# Mutating a nanobody against thioredoxin

Target, thioredoxin: MEGKNTLPDNPGVPINLTDENFEEALKKYNVIVVDFWASWCMPCKMIAPVVENLAKKLQGKVVFGKLNVDECSGIPAKFNIMSIPTLIVFKNGSAADTFIGAMPEHVLEEKILAVIGD

Starting binder, a nanobody: EVQLVESGGGLVQPGGSLRLSCAASGRTSSIKLMAWYRQAPGKGRELVAGILKSGITGYADSVKGRFTISRDNAKNTLYLQMNSLRPEDTAVYYCAAVDKSIKYDEDEFDEDDLYWGQGTLVTVSS

Co-folded model of the target and the binder:
Amino acid sequence: MEGKNTLPDNPGVPINLTDENFEEALKKYNVIVVDFWASWCMPCKMIAPVVENLAKKLQGKVVFGKLNVDECSGIPAKFNIMSIPTLIVFKNGSAADTFIGAMPEHVLEEKILAVIGD
Amino acid sequence: EVQLVESGGGLVQPGGSLRLSCAASGRTSSIKLMAWYRQAPGKGRELVAGILKSGITGYADSVKGRFTISRDNAKNTLYLQMNSLRPEDTAVYYCAAVDKSIKYDEDEFDEDDLYWGQGTLVTVSS
């Protein structure tokens, strides 16, 4: 019952990120994709299963995190989040690319794999 | 208690533009989300766009790229710029506001807990 406050070593599901654990996540995971979302945002809800599927499919290669912008204001401000859904790919602690809006699973997967390069 | 008053509705031709305004008054400092909803005849109310106090926005797919939501926190006013209007955009448009204290995760979000304006009619027709 402690997975939400302790970052897992090799997650196969999206992990919950907050203003408090975000920087630890960037240090722990070589590649993490962060989904900035809110419950009132219908396109955010539509891509949630895409993010879940990719977290499972890319386990061991790419970690996925979700950050609720209704509950967190610090990290969204730091990265100038202007609209949701927005996904940011972090590689070795640095933002490597940003995807705005909902998209099909295969498109998102291709974009993520292109960013990680190999 | 928050009062919301919409204005700017009217009749417009397809492809035209319209700008809606919503003036908020009362205890507005506790409002965390403002939004536009619309209700077409015989349909349920649907979210069109929302904007947080921080400025973060979200749009329904049907209006993305055509509509722009904005808010002026100093004036407590919400706007909706509607461009490239289509007949299917015809609806009564409602301003809505959500107090900080309201939980609105998917299972507990209740539109009856929002503050609502009276609505302003937008008709897109030749």
């Amino acid at each position: 019952m402690e997975g939400k406050n302790t970052l897992p070593d090799n997650p196969g599901v999206p992990i919950n990120l907050t203003d408090e654990n975000f920087e630890e996540a960037l240090k722990k995971y070589n590649v993490i994709v962060v989904d900035f979302w809110a419950s009132w945002c219908m396109p955010c809800k539509m891509i949630a299963p895409v993010v879940e599927n990719l977290a499972k499919k890319l386990q061991g290669k790419v970690v996925f995190g979700k950050l609720n912008v209704d509950e967190c204001s610090g990290i969204p401000a730091k990265f100038n989040i202007m609209s949701i859904p927005t996904l940011i790919v972090f590689k070795n602690g640095s933002a490597a690319d940003t995807f705005i809006g909902a998209m099909p699973e295969h498109v998102l997967e291709e974009k993520i794999l292109a960013v990680i390069g190999d | 208690e928050v009062q919301l008053v919409e204005s700017g509705g009217g009749l417009v031709q397809p492809g035209g533009s319209l700008r809606l305004s919503c003036a908020a008054s009362g205890r507005t400092s506790s409002i965390k989300l403002m939004a536009w909803y619309r209700q077409a005849p015989g349909k349920g109310r649907e979210l069109v766009a929302g904007i947080l106090k921080s400025g973060i926005t979200g749009y329904a797919d049907s209006v993305k790229g055509r509509f722009t939501i904005s808010r002026d926190n100093a004036k407590n006013t919400l706007y909706l710029q509607m461009n490239s209007l289509r007949p299917e955009d015809t609806a009564v448009y409602y301003c809505a506001a959500v107090d900080k204290s309201i939980k609105y995760d998917e299972d507990e979000f209740d539109e009856d807990d929002l503050y609502w304006g009276q609505g302003t009619l937008v008709t897109v027709s030749s």

The site centres on the target loop carrying Ser39, Trp40 and Cys41, with neighbouring loops supplying Val69, Asp70 and Ile81 through Ile84. At the start, binder Leu33 (CDR1), Leu47 (framework), Leu52 (CDR2) and Tyr104 (CDR3) gather around target Trp40, and the tyrosine also hydrogen-bonds to target Asp70. In CDR2, Ile56 rests against target Val69, Ile81, Ser83 and Ile84, while Thr57 forms backbone hydrogen bonds with target Met82 and Ile84.

All structures and binding outcomes here are computed rather than measured. Every mutation is in the binder, and numbering runs sequentially along each chain, without an antibody scheme.

## 1. Positions 58 and 106

Is alanine in place of Gly58, with glycine in place of Glu106, predicted to help or hurt binding?

The pair helps, and this mutant becomes the running best. Gly58 only grazes target Trp40 and Ile84, whereas alanine sits against both and against Cys41, plausibly filling a small hydrophobic gap. Position 106 trades faint contact with target Ser39 and Lys45 for faint contact with Trp37. This mutant alone cannot divide the credit.

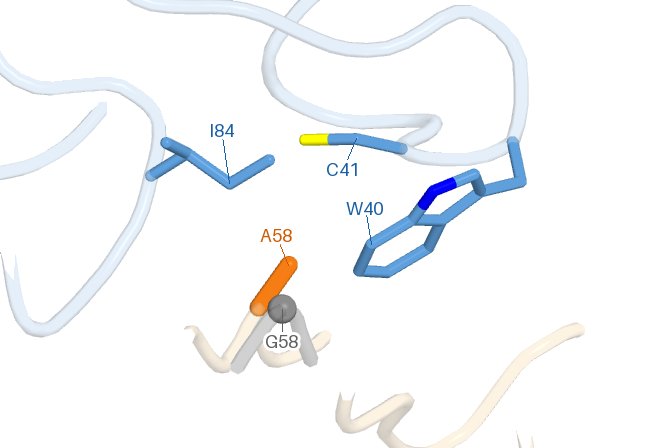
Alanine (orange) in place of Gly58 (gray), with target Trp40, Cys41 and Ile84 in blue. The close-ups each come from a single predicted structure, whose polar contacts are dashed; the description keeps to bonds found in a majority of the models.

## 2. Positions 59 and 102

True or false: with valine in place of Tyr59 and methionine in place of Ile102, would the binder beat the running best in predicted binding?

False: the two roughly tie, and neither mutation is kept. Valine, like tyrosine, merely brushes target Pro43. Methionine loses Ile102's contact with target Trp40, which suggests that this contact is dispensable.

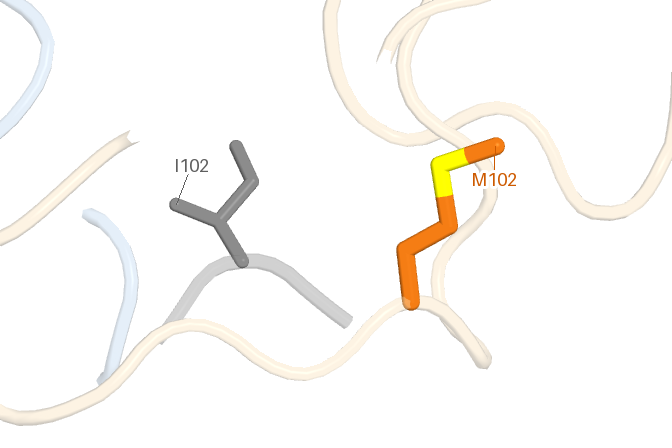
Methionine in place of Ile102, with the old binder overlaid on the new pose and no target residue near enough to draw.

## 3. Position 104

Can tryptophan in place of Tyr104 be expected to benefit engagement of the target?

Yes, it is beneficial, and it joins the running best. The tyrosine lies against target Asp70, while the tryptophan lies against target Trp40. Its larger ring probably suits that broad aromatic surface.

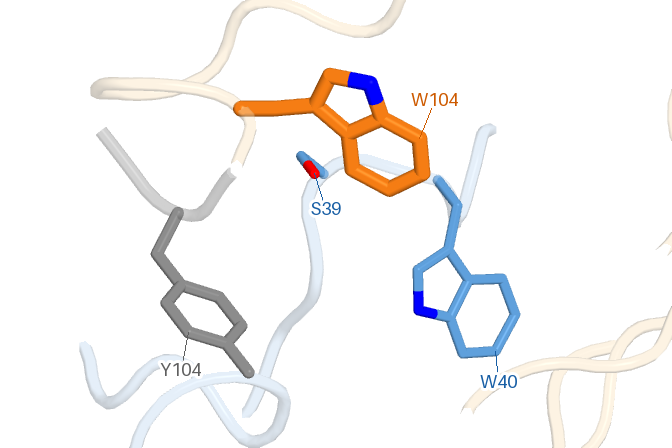
Tryptophan in place of Tyr104 near target Ser39 and Trp40, with the old binder overlaid on the new pose.

## 4. Positions 58 and 104

Does glycine in place of Ala58, with tyrosine in place of Trp104, help or hurt modelled binding?

It hurts greatly, and the running best stands. Glycine gives up alanine's close fit with target Trp40, Cys41 and Ile84, and the tyrosine meets target Ser39 instead of Trp40. Loosening two contacts with Trp40 at once may explain the size of the loss.

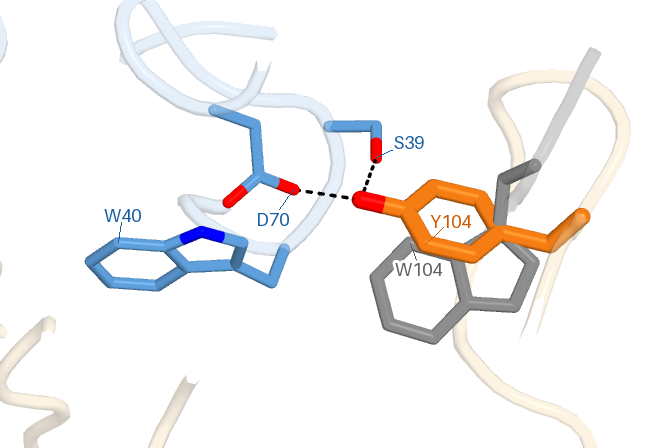
Tyrosine in place of Trp104, with target Ser39, Trp40 and Asp70.

## 5. Positions 59 and 107

True or false: is a mutant with glycine in place of Tyr59 and asparagine in place of Asp107 predicted to outperform the running best?

False: it falls far short and is dropped. Position 59 still skims target Pro43, while position 107 keeps its slight contact with target Lys45 and loses those with Trp37 and Ser39. Such small changes do not explain the result. Glycine may loosen CDR2, or the lost negative charge may matter.

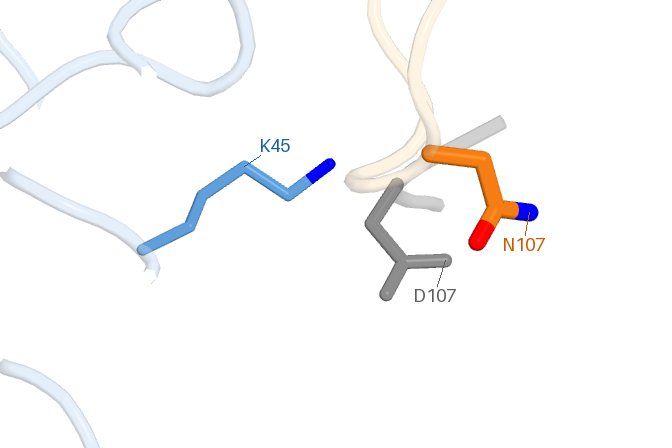
Asparagine in place of Asp107 near target Lys45, with the old binder overlaid on the new pose.

## 6. Positions 59 and 109

Can phenylalanine in place of Tyr59, with tyrosine in place of Phe109, be considered good for predicted binding?

No, the pair makes little difference and is not kept. Position 59 stays at the fringe by target Pro43. The ring at 109 still meets target Trp40 and adds Ser39. Both positions remain aromatic, and neither hydroxyl group appears important.

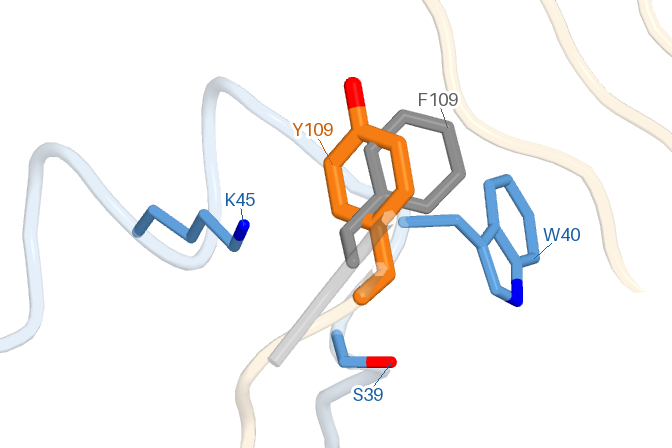
Tyrosine in place of Phe109, with target Ser39, Trp40 and Lys45.

## 7. Position 50

Is alanine in place of Gly50 expected to help or hurt binding?

It hurts badly, so glycine stays. Alanine presses on target Trp40, which glycine scarcely reaches. Binder Lys32 gains a salt bridge to target Asp70, and binder Gly106 a backbone hydrogen bond to target Lys45, but binder Ala58 loses its fit against target Ile84. The added methyl seems to displace the binder, and the new contacts do not compensate.

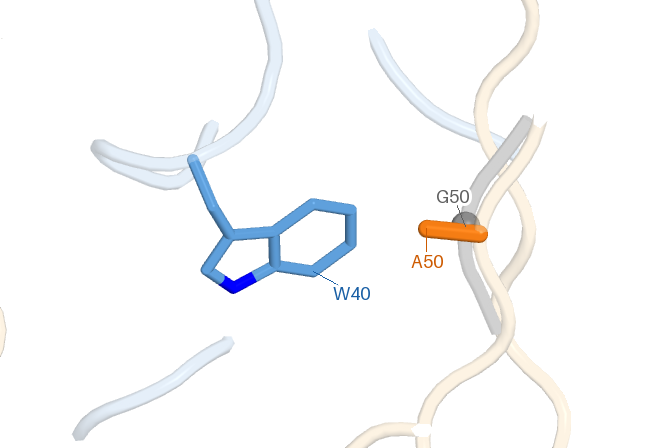
Alanine in place of Gly50, with target Trp40.

## 8. Position 58

True or false: would methionine in place of Ala58 improve on the running best in computed binding?

False: it does far worse and is discarded. Alanine fits against target Trp40, Cys41 and Ile84, but the methionine mutant cannot be placed reliably on the target. The space probably holds a methyl group and little more.

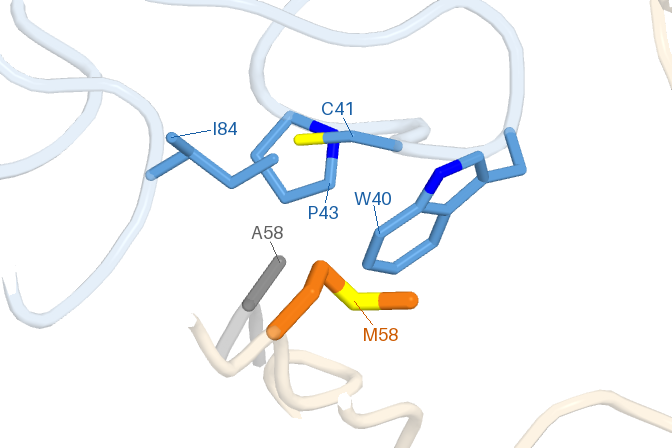
Methionine in place of Ala58, with target Trp40, Cys41, Pro43 and Ile84.

## 9. Positions 33 and 109

Can isoleucine in place of Leu33, with leucine in place of Phe109, be expected to benefit binding?

No, the pair is detrimental and is left behind. Position 33 retains its contact with target Trp40, but position 109 no longer holds any lasting contact. New backbone hydrogen bonds, from binder Trp104 to target Ser39 and binder Asp105 to target Lys45, do not rescue it. Losing the ring at 109 is a likely cause, though the two mutations are not separated.

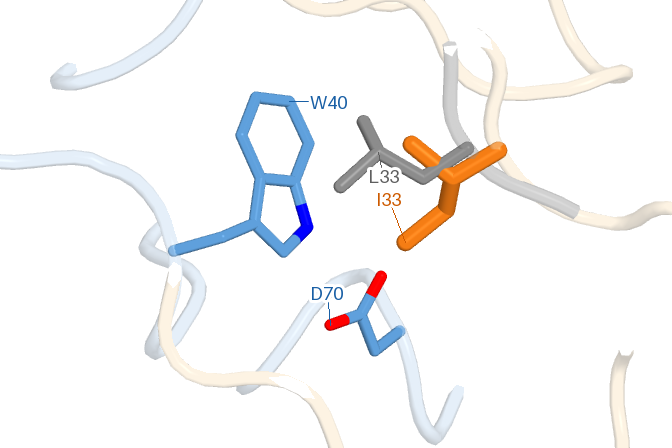
Isoleucine in place of Leu33, with target Trp40 and Asp70.

## 10. Position 50

Does tyrosine in place of Gly50 help or hurt predicted binding?

It hurts severely and is not kept. Glycine lies just within reach of target Trp40, and with tyrosine no convincing bound arrangement emerges. A ring presumably cannot fit where even alanine is costly.

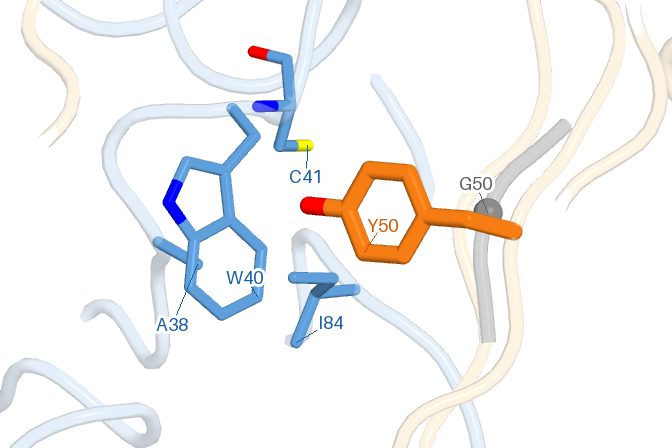
Tyrosine in place of Gly50, with target Ala38, Trp40, Cys41 and Ile84.

## 11. Position 50

True or false: is the mutant with isoleucine in place of Gly50 predicted to bind better than the running best?

False: it is far worse, and glycine remains. The mutant's position on the target is too uncertain to read contacts from. Small, aromatic and branched replacements all fare poorly, suggesting either no room beside target Trp40 or a backbone shape that needs glycine.

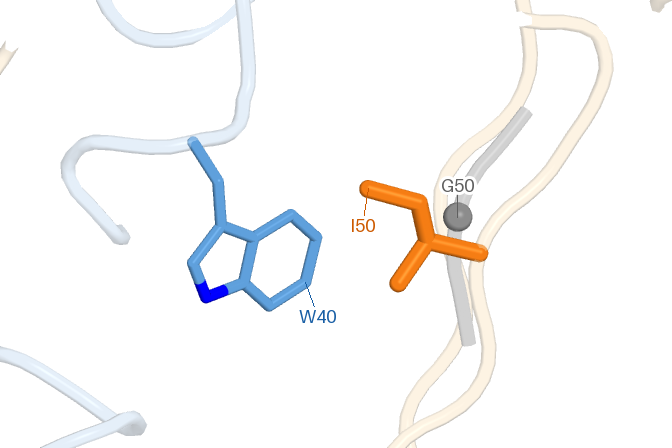
Isoleucine in place of Gly50, with target Trp40.

## 12. Positions 58 and 106

Can glycine in place of Ala58, with glutamate in place of Gly106, be counted a gain for modelled binding?

No, it is a loss, and the running best is unchanged. Glutamate leans on target Trp37 and forms a salt bridge with target Lys66, but also approaches the like charge of target Glu52. Glycine again surrenders the snug contact with target Trp40, Cys41 and Ile84. Lost packing, repulsion or both could be responsible.

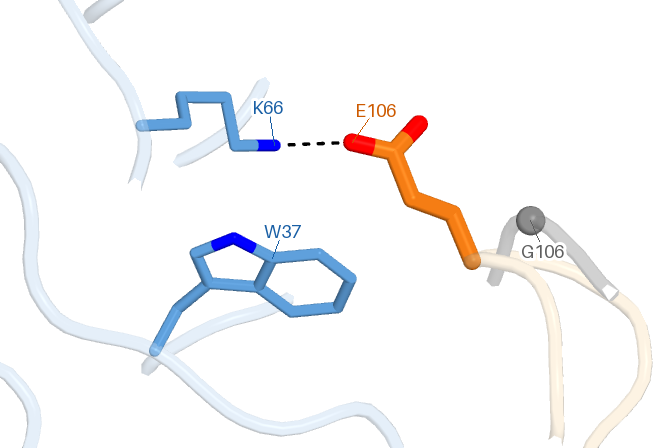
Glutamate in place of Gly106 near target Trp37 and Lys66, with the old binder overlaid on the new pose.

## 13. Positions 56 and 107

Is methionine in place of Ile56, with histidine in place of Asp107, predicted to help or hurt binding?

The pair hurts greatly and is dropped. In the running best, Ile56 nestles among target Val69, Ile81, Ser83 and Ile84, and Asp107 lightly touches target Trp37, Ser39 and Lys45. The mutant yields no dependable complex, so contacts cannot show whether the altered shape or the lost charge is responsible.

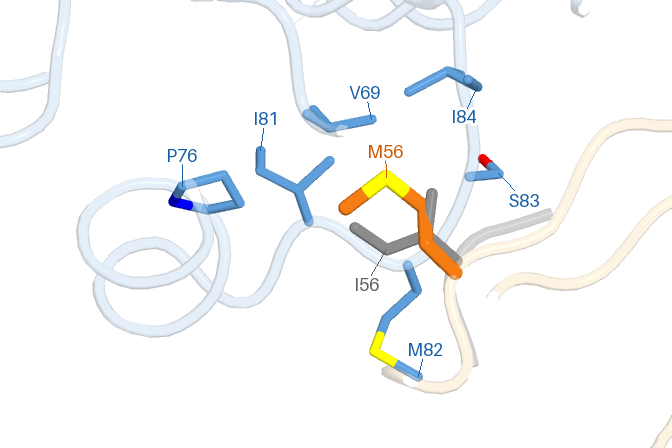
Methionine in place of Ile56, with target Val69, Pro76 and Ile81 through Ile84.

## 14. Position 56

True or false: would asparagine in place of Ile56 give better computed binding than the running best?

False: it gives much worse, so isoleucine stays. The mutant has no trustworthy placement on the target. Isoleucine covers a largely hydrophobic patch around target Val69, Ile81 and Ile84, where a polar amide would probably shed water without finding good hydrogen-bond partners.

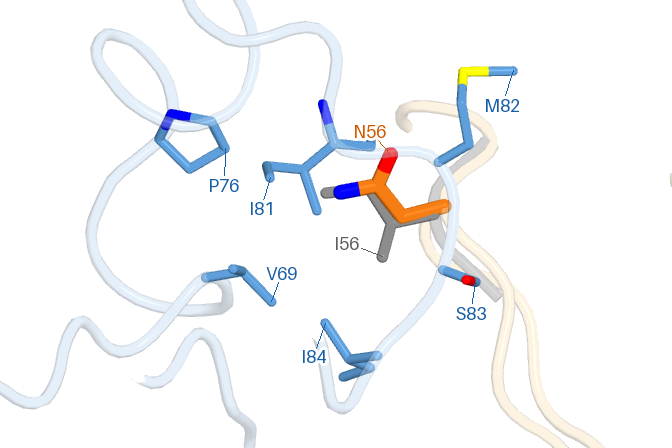
Asparagine in place of Ile56, overlaid on the earlier design's pose, with target Val69, Pro76 and Ile81 through Ile84.

## 15. Position 109

Can tyrosine in place of Phe109, on its own, be expected to benefit binding?

No, it is inconsequential, and phenylalanine stays. Either ring rests on target Trp40, so the hydroxyl seems to be tolerated without adding anything.

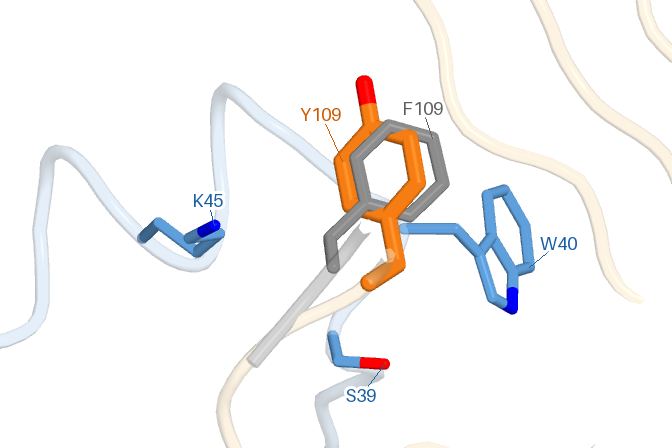
Tyrosine in place of Phe109, with target Ser39, Trp40 and Lys45.

## 16. Positions 34 and 100

Do glutamates in place of Met34 and Lys100 help or hurt predicted binding?

They help, and both enter the running best. Neither position touches the target consistently, before or after, so contacts do not explain the gain. The more negative charge or a change in the shape of CDR1 and CDR3 might contribute, but neither mutation is tested alone.

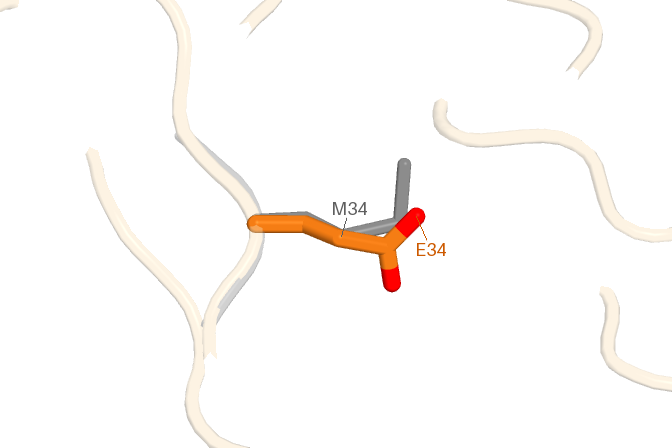
Glutamate in place of Met34, with no target residue near enough to draw.

## 17. Position 57

True or false: is isoleucine in place of Thr57 predicted to bind the target better than the running best does?

False: they are about level, and threonine stays. Isoleucine loses threonine's side-chain hydrogen bond to the backbone of target Met82 but preserves the backbone-to-backbone bonds with target Met82 and Ile84. The main chain appears to do the work here.

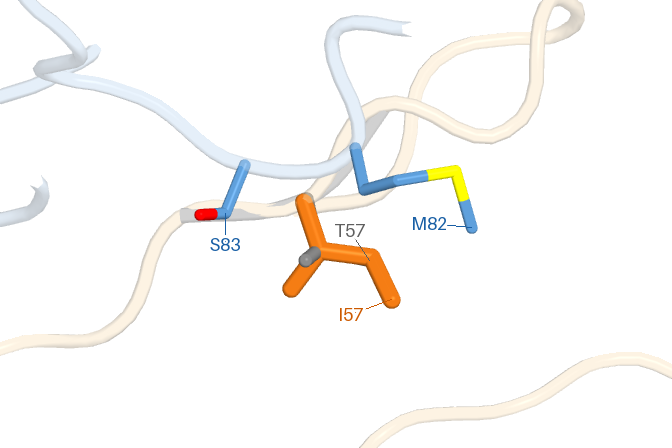
Isoleucine in place of Thr57, with target Met82 and Ser83.

## 18. Position 104

Can tyrosine in place of Trp104, on its own, be regarded as beneficial for modelled binding?

No, it is detrimental, and tryptophan stays. Tyrosine meets target Ser39 instead of Trp40, and binder Leu47 also loses its contact with Trp40. The loss is smaller than in mutant 4, which differs only in also having glycine at 58, so Ala58 seems to make a contribution of its own.

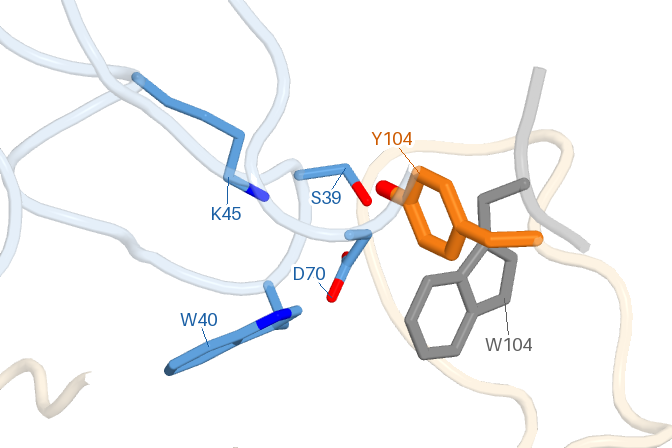
Tyrosine in place of Trp104, with target Ser39, Trp40, Lys45 and Asp70.

## What thioredoxin asks of a binder

The best design overall is mutant 16, which differs from the start in carrying Glu34, Ala58, Glu100, Trp104 and Gly106. Its predicted binding is far better than the starting binder's, though confidence in the modelled interface is only moderate.

Its sequence: EVQLVESGGGLVQPGGSLRLSCAASGRTSSIKLEAWYRQAPGKGRELVAGILKSGITAYADSVKGRFTISRDNAKNTLYLQMNSLRPEDTAVYYCAAVDESIKWDGDEFDEDDLYWGQGTLVTVSS

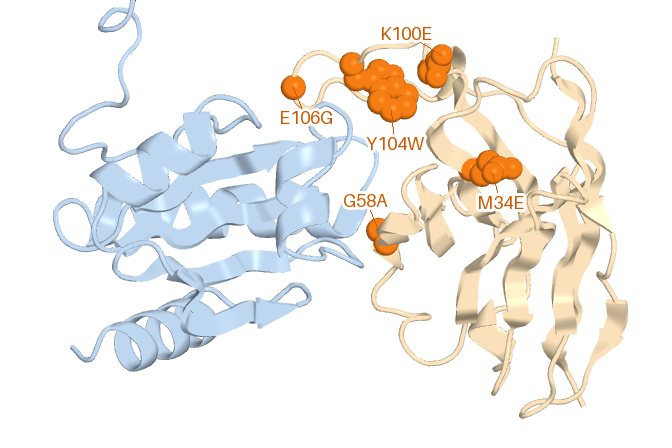
The whole final complex, with the target pale blue, the binder pale orange and the side chains that differ from the start as orange spheres.

The predictions favor a close hydrophobic enclosure of target Trp40, built from binder leucines at 33, 47 and 52, tryptophan rather than tyrosine at 104, and phenylalanine or tyrosine at 109. In CDR2 they favor alanine at 58, isoleucine at 56 over the neighbouring hydrophobic patch, and a backbone at 57 that pairs with target Met82 and Ile84, with either threonine or isoleucine as its side chain. Glutamates at 34 and 100 are favored as a pair, for reasons that remain unclear.

The predictions argue against replacing binder Gly50, against glycine or a long side chain at 58, and against a polar residue such as asparagine at 56. Binder Asp107, which lies against target Trp37 in the final model, is safest left alone, although both of its replacements come with a second mutation. At this site, a close fit appears to count for more than added bulk or extra polar contacts.